Client: The target is phosphoribosyl-dephospho-CoA transferase from Pediococcus, possibly one domain of it: MELLPHDLIKLGAIKNLKEFERLAQWAKLSLVRAPWVVVRRGYQSAGMVPVGIRGNLRNERQSAMVSEQAIVGKVSPFDLVLNKMWLSVNSSRKTLPVFQALDAIAPIMRDFSWGIGGSCGYELVSGVPMAKVSSDLDIIVQNFPKVSVNEAQKLLSELNQYGVHIDLQVVEGQNGFSLEEYAHNRSQTILMKTEKGPQLVPDPWER
The starting binder, a 74-residue minibinder, is: VSRGYFQKMDPDQLVDALVVILPRVKAAGSPELSQEFKEIIALAFELMEQGKKNPALVAEIKERMFQLAKKLDQ
The structures and binding changes discussed here are all a computational model's predictions, not observations. The first step puts lysine in place of Asp16, on the binder's first helix. How does it fare?

Consultant: It is predicted to impair binding severely, so the starting design remains the template. In the template, the binder's Asp16 forms a salt bridge with the target's Arg40. With Lys16, the model no longer settles on a reliable placement for the binder. A likely reason is charge: lysine is positive, like Arg40, so attraction gives way to repulsion.

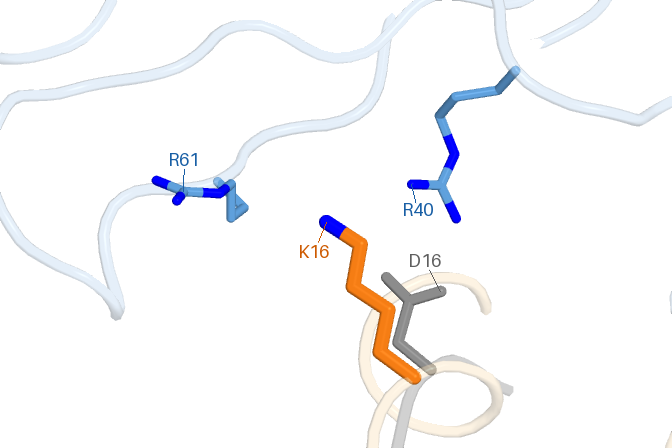
Lysine in place of Asp16, laid onto the earlier design's pose, with the old side chain in gray, the new one in orange, and the target's Arg40 and Arg61 in blue. Dashes in these pictures mark polar contacts in a single prediction; only those that persist from model to model count as bonds in the text.

Client: The next step pairs two mutations: histidine in place of Lys8, in the loop before the first helix, and isoleucine in place of Val19, on that helix. What happens?

Consultant: The pair scores below the template, which stays as it was. Lys8 has no lasting contact with the target, while Val19 rests against the target's Leu191 and Lys193. The variant's pose is too uncertain to show what replaces those contacts. Isoleucine is only slightly larger than valine and just as greasy, so the contacts offer no clear explanation, and the two mutations can't be separated.

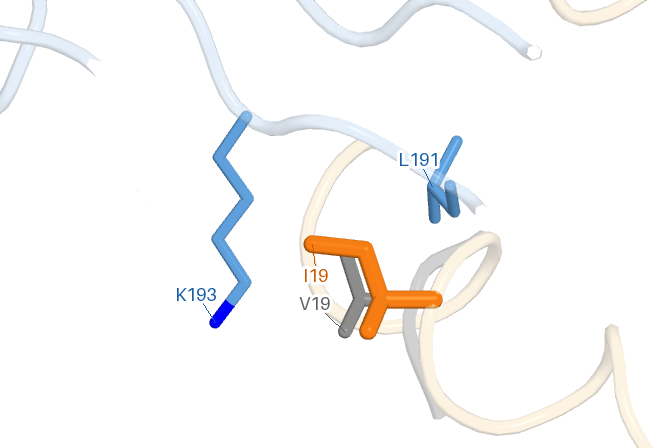
Isoleucine in place of Val19, near the target's Leu191 and Lys193.

Client: Isoleucine in place of Val19 comes up again, now with glutamate in place of Asp12, also on the first helix. Does the new partner matter?

Consultant: This pair is predicted to bind much more weakly than the template, so neither mutation is kept. Asp12 hydrogen-bonds to the target's Ser63 and lies against it. Glutamate keeps the negative charge but is longer, which may disturb so close a contact. That is tentative, because Ile19 is present too and the model finds no dependable pose.

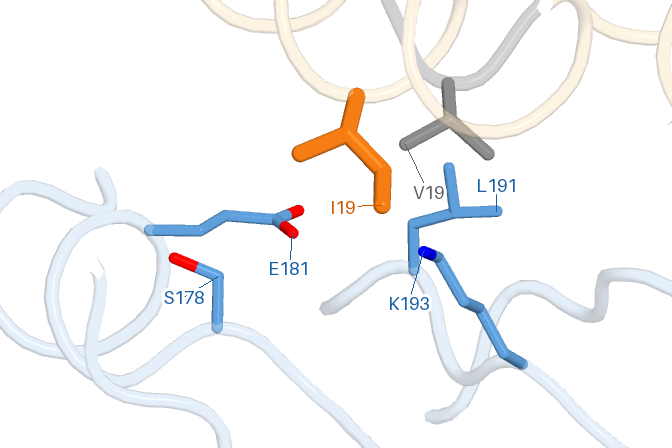
Isoleucine in place of Val19, with the target's Ser178, Glu181, Leu191 and Lys193.

Client: Now one mutation on each helix: isoleucine in place of Leu22 on the first, and tyrosine in place of Phe45 on the second. Where does that leave binding?

Consultant: Predicted binding is greatly reduced, and the template is unchanged. Leu22 sits against the target's Glu181 and Leu191; Phe45 covers Lys196, Gly197 and Gln199. The variant has no trustworthy pose, so its new contacts are unknown. Tyrosine adds a polar hydroxyl to the phenylalanine ring, while isoleucine changes leucine's shape. Either could be at fault, and this step can't say which.

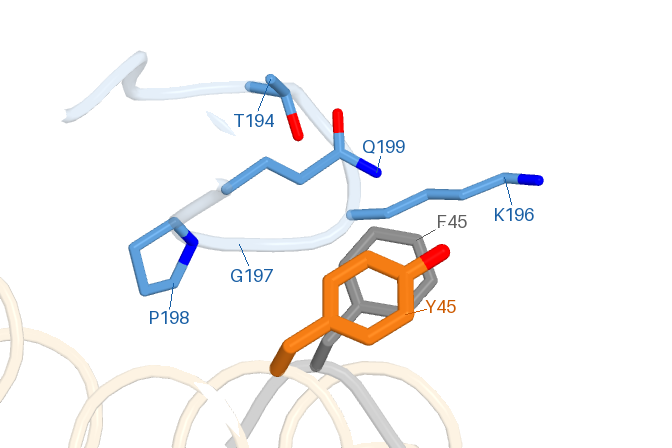
Tyrosine in place of Phe45, with the target's Thr194, Lys196, Gly197, Pro198 and Gln199.

Client: Two neighbours on the second helix change together: valine in place of Ala44 and methionine in place of Phe45. What is the verdict?

Consultant: The pair is predicted to improve binding, and both mutations enter the template. Ala44 only grazes the target's Pro198, whereas Val44 makes proper contact with it. Met45 keeps Gln199 but gives up Lys196 and Gly197. On the first helix, Gln13 now reaches Arg61, Val15 adds Lys193, and Asp16 trades its salt bridge with Arg40 for one with Lys193. Valine's extra nonpolar surface against the proline may help, but the step doesn't divide the credit.

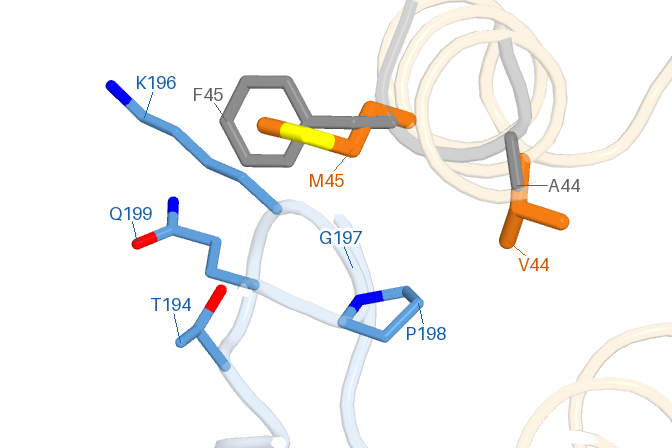
Valine in place of Ala44 and methionine in place of Phe45, near the target's Thr194, Lys196, Gly197, Pro198 and Gln199.

Client: From that template, the next step puts isoleucine in place of Leu18 on the first helix and tyrosine in place of Phe37 on the second. How does the pair do?

Consultant: It scores far below the template, and neither mutation is carried forward. Leu18 makes only light contact with the target's Leu191 and Pro198, while Phe37 lies against Leu200. No convincing pose emerges for the variant. Tyrosine's hydroxyl may sit poorly beside a greasy leucine, though the change at Leu18 could also contribute.

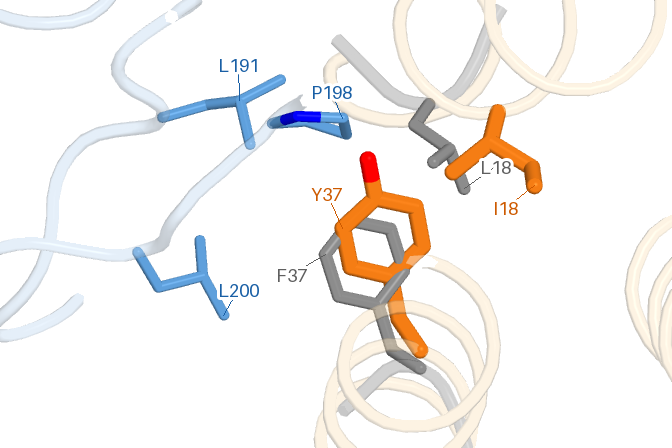
Tyrosine in place of Phe37 and isoleucine in place of Leu18, with the target's Leu191, Pro198 and Leu200.

Client: What about tyrosine in place of Lys8, in the leading loop, together with glutamate in place of Val15 on the first helix?

Consultant: Together they are predicted to impair binding, so the template stands. Lys8 brushes the target's Asn59, and Tyr8 loses even that. Glu15 touches the same residues as Val15, Lys193 and Pro198, and Leu18 gains contact with Pro198. The contact list therefore explains little. One possibility is that a charged side chain suits the nonpolar proline less well than valine does, despite the nearby lysine.

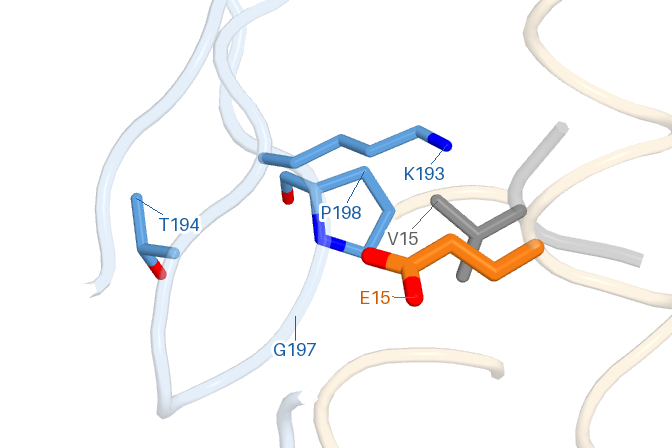
Glutamate in place of Val15, with the target's Lys193, Thr194, Gly197 and Pro198.

Client: Next, phenylalanine in place of Met45, which restores the starting residue on the second helix while Val44 stays. Is anything gained?

Consultant: No, it scores below the template, so Met45 stays. Phe45 touches the target's Lys196 as well as Gln199, and Asp16 returns to its salt bridge with Arg40. In exchange, Asp16 loses Lys193, as does Val15, and Gln13 lets go of Arg61, although Val19 picks up Lys193. The bulkier ring may favor a slightly different fit of the first helix. With Val44 present, then, methionine is predicted to be the better residue here.

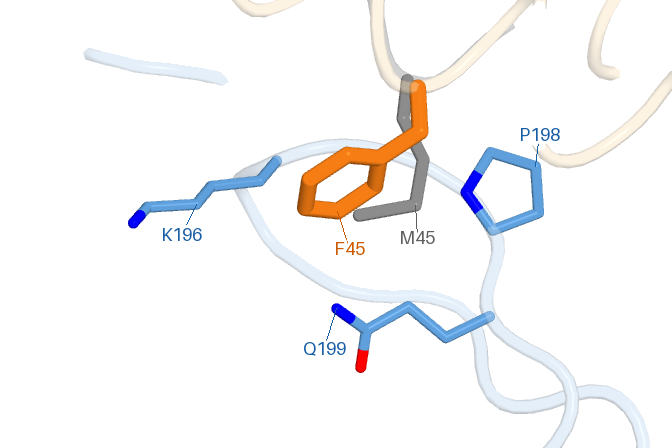
Phenylalanine in place of Met45, near the target's Lys196, Pro198 and Gln199.

Client: Further along the second helix, threonine goes in place of Met48. What does the model say?

Consultant: The mutation is predicted to bind more weakly, and the template keeps Met48. The methionine lies across the target's Lys196 and Gly197; Thr48 holds only Lys196. Elsewhere, the binder's Ile41 loses its contact with Leu200. Threonine is shorter, so it probably covers less of this surface.

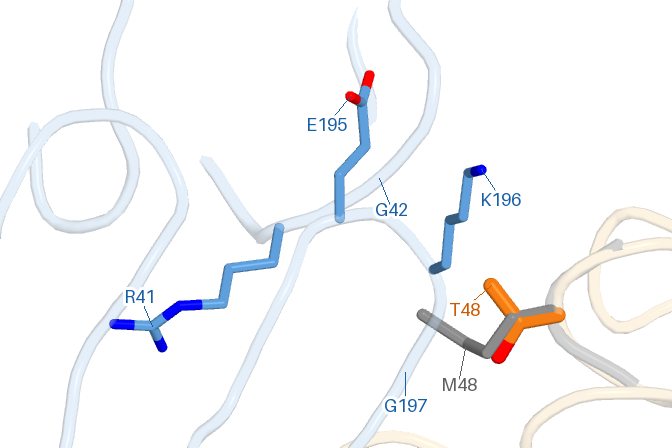
Threonine in place of Met48, with the target's Arg41, Gly42, Glu195, Lys196 and Gly197.

Client: Phe37 on the second helix changes again, this time alone, to leucine. Does another greasy side chain serve?

Consultant: It doesn't: predicted binding is sharply reduced, and Phe37 is retained. Phenylalanine's contact is with the target's Leu200, and with Leu37 the model has no firm pose to offer. Leucine is nonpolar too, so greasiness alone seems insufficient. The size or flatness of the aromatic ring probably matters.

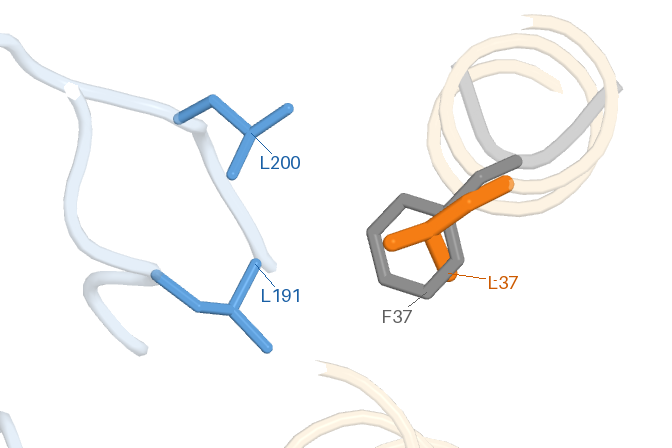
Leucine in place of Phe37, near the target's Leu191 and Leu200.

Client: On the first helix, aspartate in place of Gln13 would put a negative charge near the target's arginines. What is the result?

Consultant: It scores below the template, which keeps Gln13. Gln13 rests on the target's Arg61, and Asp13 forms salt bridges with both Arg40 and Arg61. Asp12 also gains contact with Ser63 and a hydrogen bond from its own backbone to Arg40, while Leu18 gains Pro198. On paper these are all gains, so the contacts don't explain the loss. Added salt bridges don't guarantee stronger predicted binding.

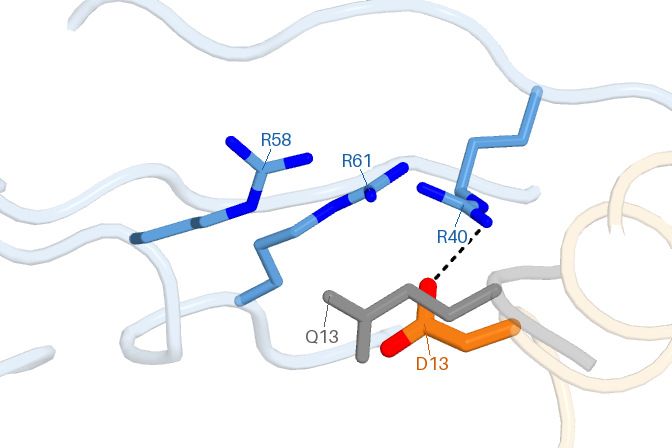
Aspartate in place of Gln13, with the target's Arg40, Arg58 and Arg61.

Client: Back to Met48 on the second helix, now with glutamate in its place. Does a charge help there?

Consultant: It is predicted to impair binding, so methionine remains. Glu48 still touches the target's Lys196 but loses Gly197, and no salt bridge appears. Leu22 also loses Leu200, and Lys52 loses its hydrogen bond to the backbone of Arg41. A negative charge near a lysine looks sensible, yet it doesn't seem to make up for the nonpolar surface methionine supplied.

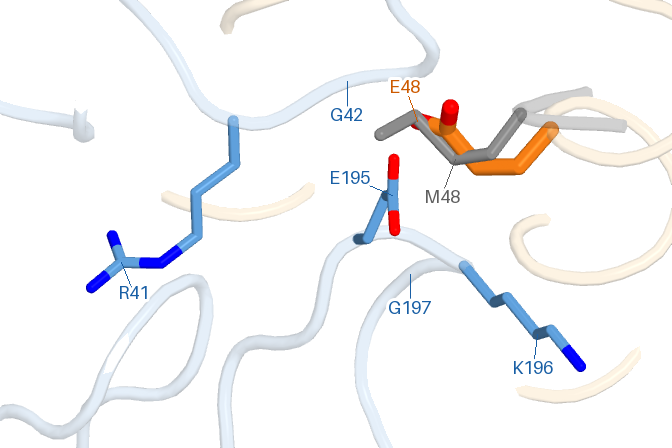
Glutamate in place of Met48, with the target's Arg41, Gly42, Glu195, Lys196 and Gly197.

Client: The next step joins valine in place of Lys26, on the first helix, to tryptophan in place of Met45, on the second. What follows?

Consultant: Predicted binding falls a long way, and both mutations are dropped. Lys26 has a salt bridge with the target's Glu181 and hydrogen bonds to Ser187 and to the backbone of Thr189. Valine can make none of these through its side chain, which is a plausible cause. Met45 touches Gln199, and the much larger tryptophan may also fit badly. The pose is too unsure to weigh one against the other.

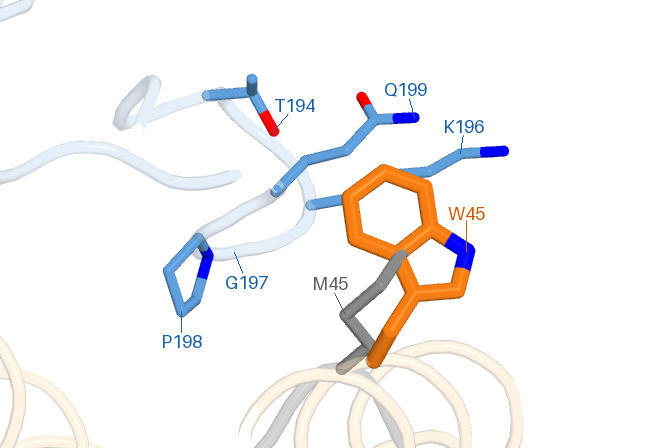
Tryptophan in place of Met45, with the target's Thr194, Lys196, Gly197, Pro198 and Gln199.

Client: Position 48 again, with tyrosine in place of the methionine. How does an aromatic residue do?

Consultant: This single mutation is predicted to bind far more tightly than the template, and Tyr48 is carried forward. It keeps the target's Lys196 and Gly197 and adds Gly42. Lys38 and Ile41 both lose contact with Leu200, but that evidently costs less than the change gains. The broad aromatic ring probably covers more of the target than methionine does.

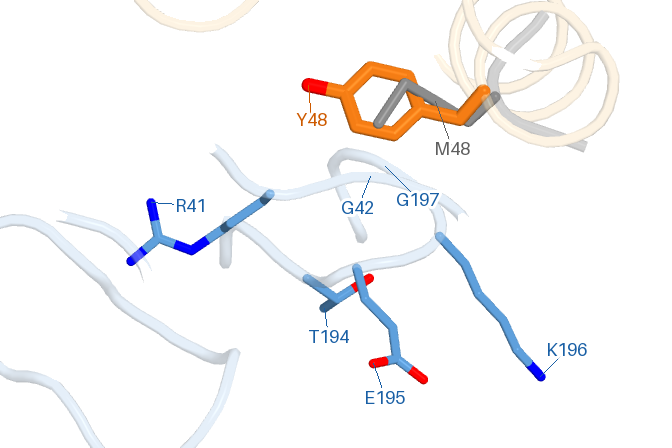
Tyrosine in place of Met48, with the target's Arg41, Gly42, Thr194, Glu195, Lys196 and Gly197.

Client: With Tyr48 in the template, what does alanine do in place of Met45?

Consultant: Predicted binding is essentially unchanged, so the template keeps its methionine. Met45 lies on the target's Gln199, whereas Ala45 only grazes Lys196. Losing most of a side chain at so little cost suggests that the methionine's contact contributes modestly here.

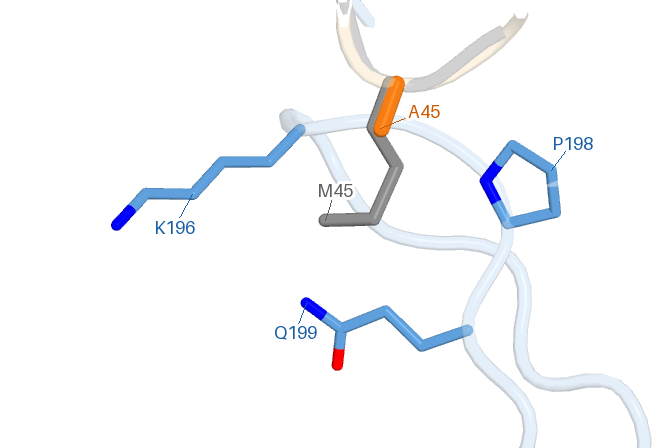
Alanine in place of Met45, near the target's Lys196, Pro198 and Gln199.

Client: An earlier pair returns on this template: histidine in place of Lys8 and isoleucine in place of Val19. Is the answer the same?

Consultant: Not quite: this time the pair scores level with the template, which is kept. His8 touches the target's Asn59 just as Lys8 does. Ile19 keeps Leu191 and adds Lys193, in line with its slightly larger side chain. The extra contact brings no predicted benefit.

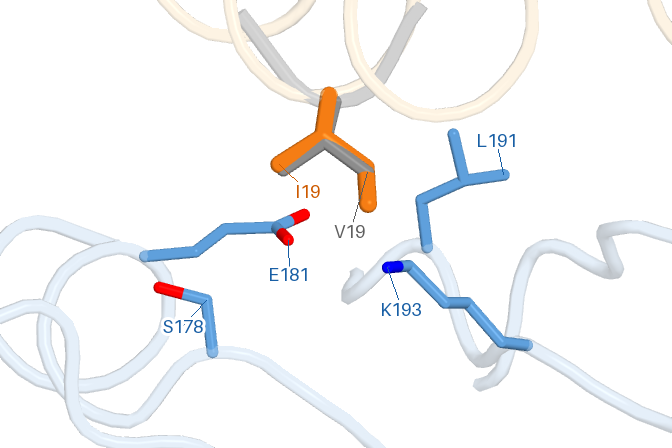
Isoleucine in place of Val19, with the target's Ser178, Glu181, Leu191 and Lys193.

Client: And glutamate in place of Asp12, combined with alanine in place of Met45?

Consultant: Predicted binding again holds about steady, and neither mutation is adopted. In this template Asp12 both touches the target's Arg40 and forms a salt bridge with it; Glu12 keeps the touch but not the bridge. Ala45 again swaps Gln199 for a faint contact with Lys196, and Asp10 gains Arg61. The lost bridge has no visible cost, though the other changes could be masking one.

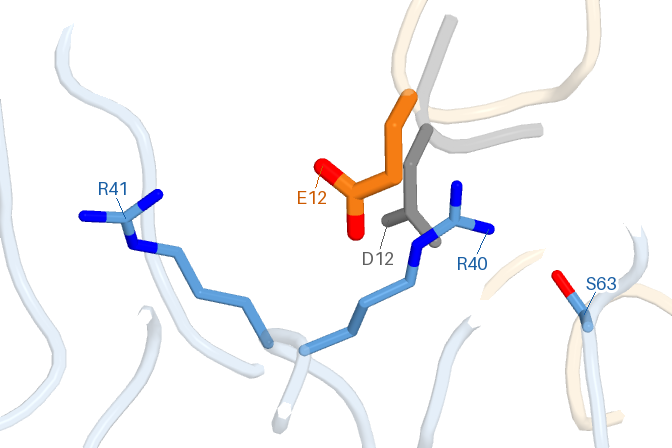
Glutamate in place of Asp12, with the target's Arg40, Arg41 and Ser63.

Client: Which design comes out best, then?

Consultant: The one carrying Val44, Met45 and Tyr48, which is predicted to bind far more tightly than the starting design. Its sequence is: VSRGYFQKMDPDQLVDALVVILPRVKAAGSPELSQEFKEIIALVMELYEQGKKNPALVAEIKERMFQLAKKLDQ

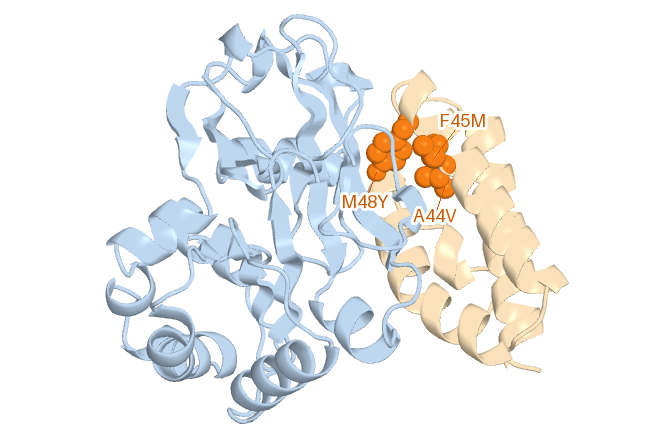
The whole final complex, with the target in pale blue, the binder in pale orange, and the side chains that differ from the start as orange spheres.

Client: What does this target want from a binder?

Consultant: The predictions favor a broad aromatic side chain at position 48, over the target's Gly42, Lys196 and Gly197. Tyrosine is far ahead of methionine there, while threonine and glutamate fall behind it. They also favor phenylalanine at position 37, against Leu200: leucine alone is much worse, and tyrosine fails in a pair.

Position 45 is better kept modest. Methionine outscores phenylalanine, and alanine roughly matches methionine; tyrosine and tryptophan do badly, but only alongside other mutations. Valine at 44 suits Pro198, though its own share of the gain is untested.

On the first helix, a negative residue at 16 suits the target's Arg40 or Lys193, and lysine there is to be avoided. Keeping Lys26 looks prudent, since it bonds to the target's Asn185 and the backbone of Thr189 in the final design, but its replacement was never tested alone. Gln13 is preferred to aspartate, a caution against adding charge merely because arginines are close. Positions 8, 12 and 19 tolerate some substitution in the final template, yet related changes scored worse in earlier ones, so their freedom may depend on the rest of the interface.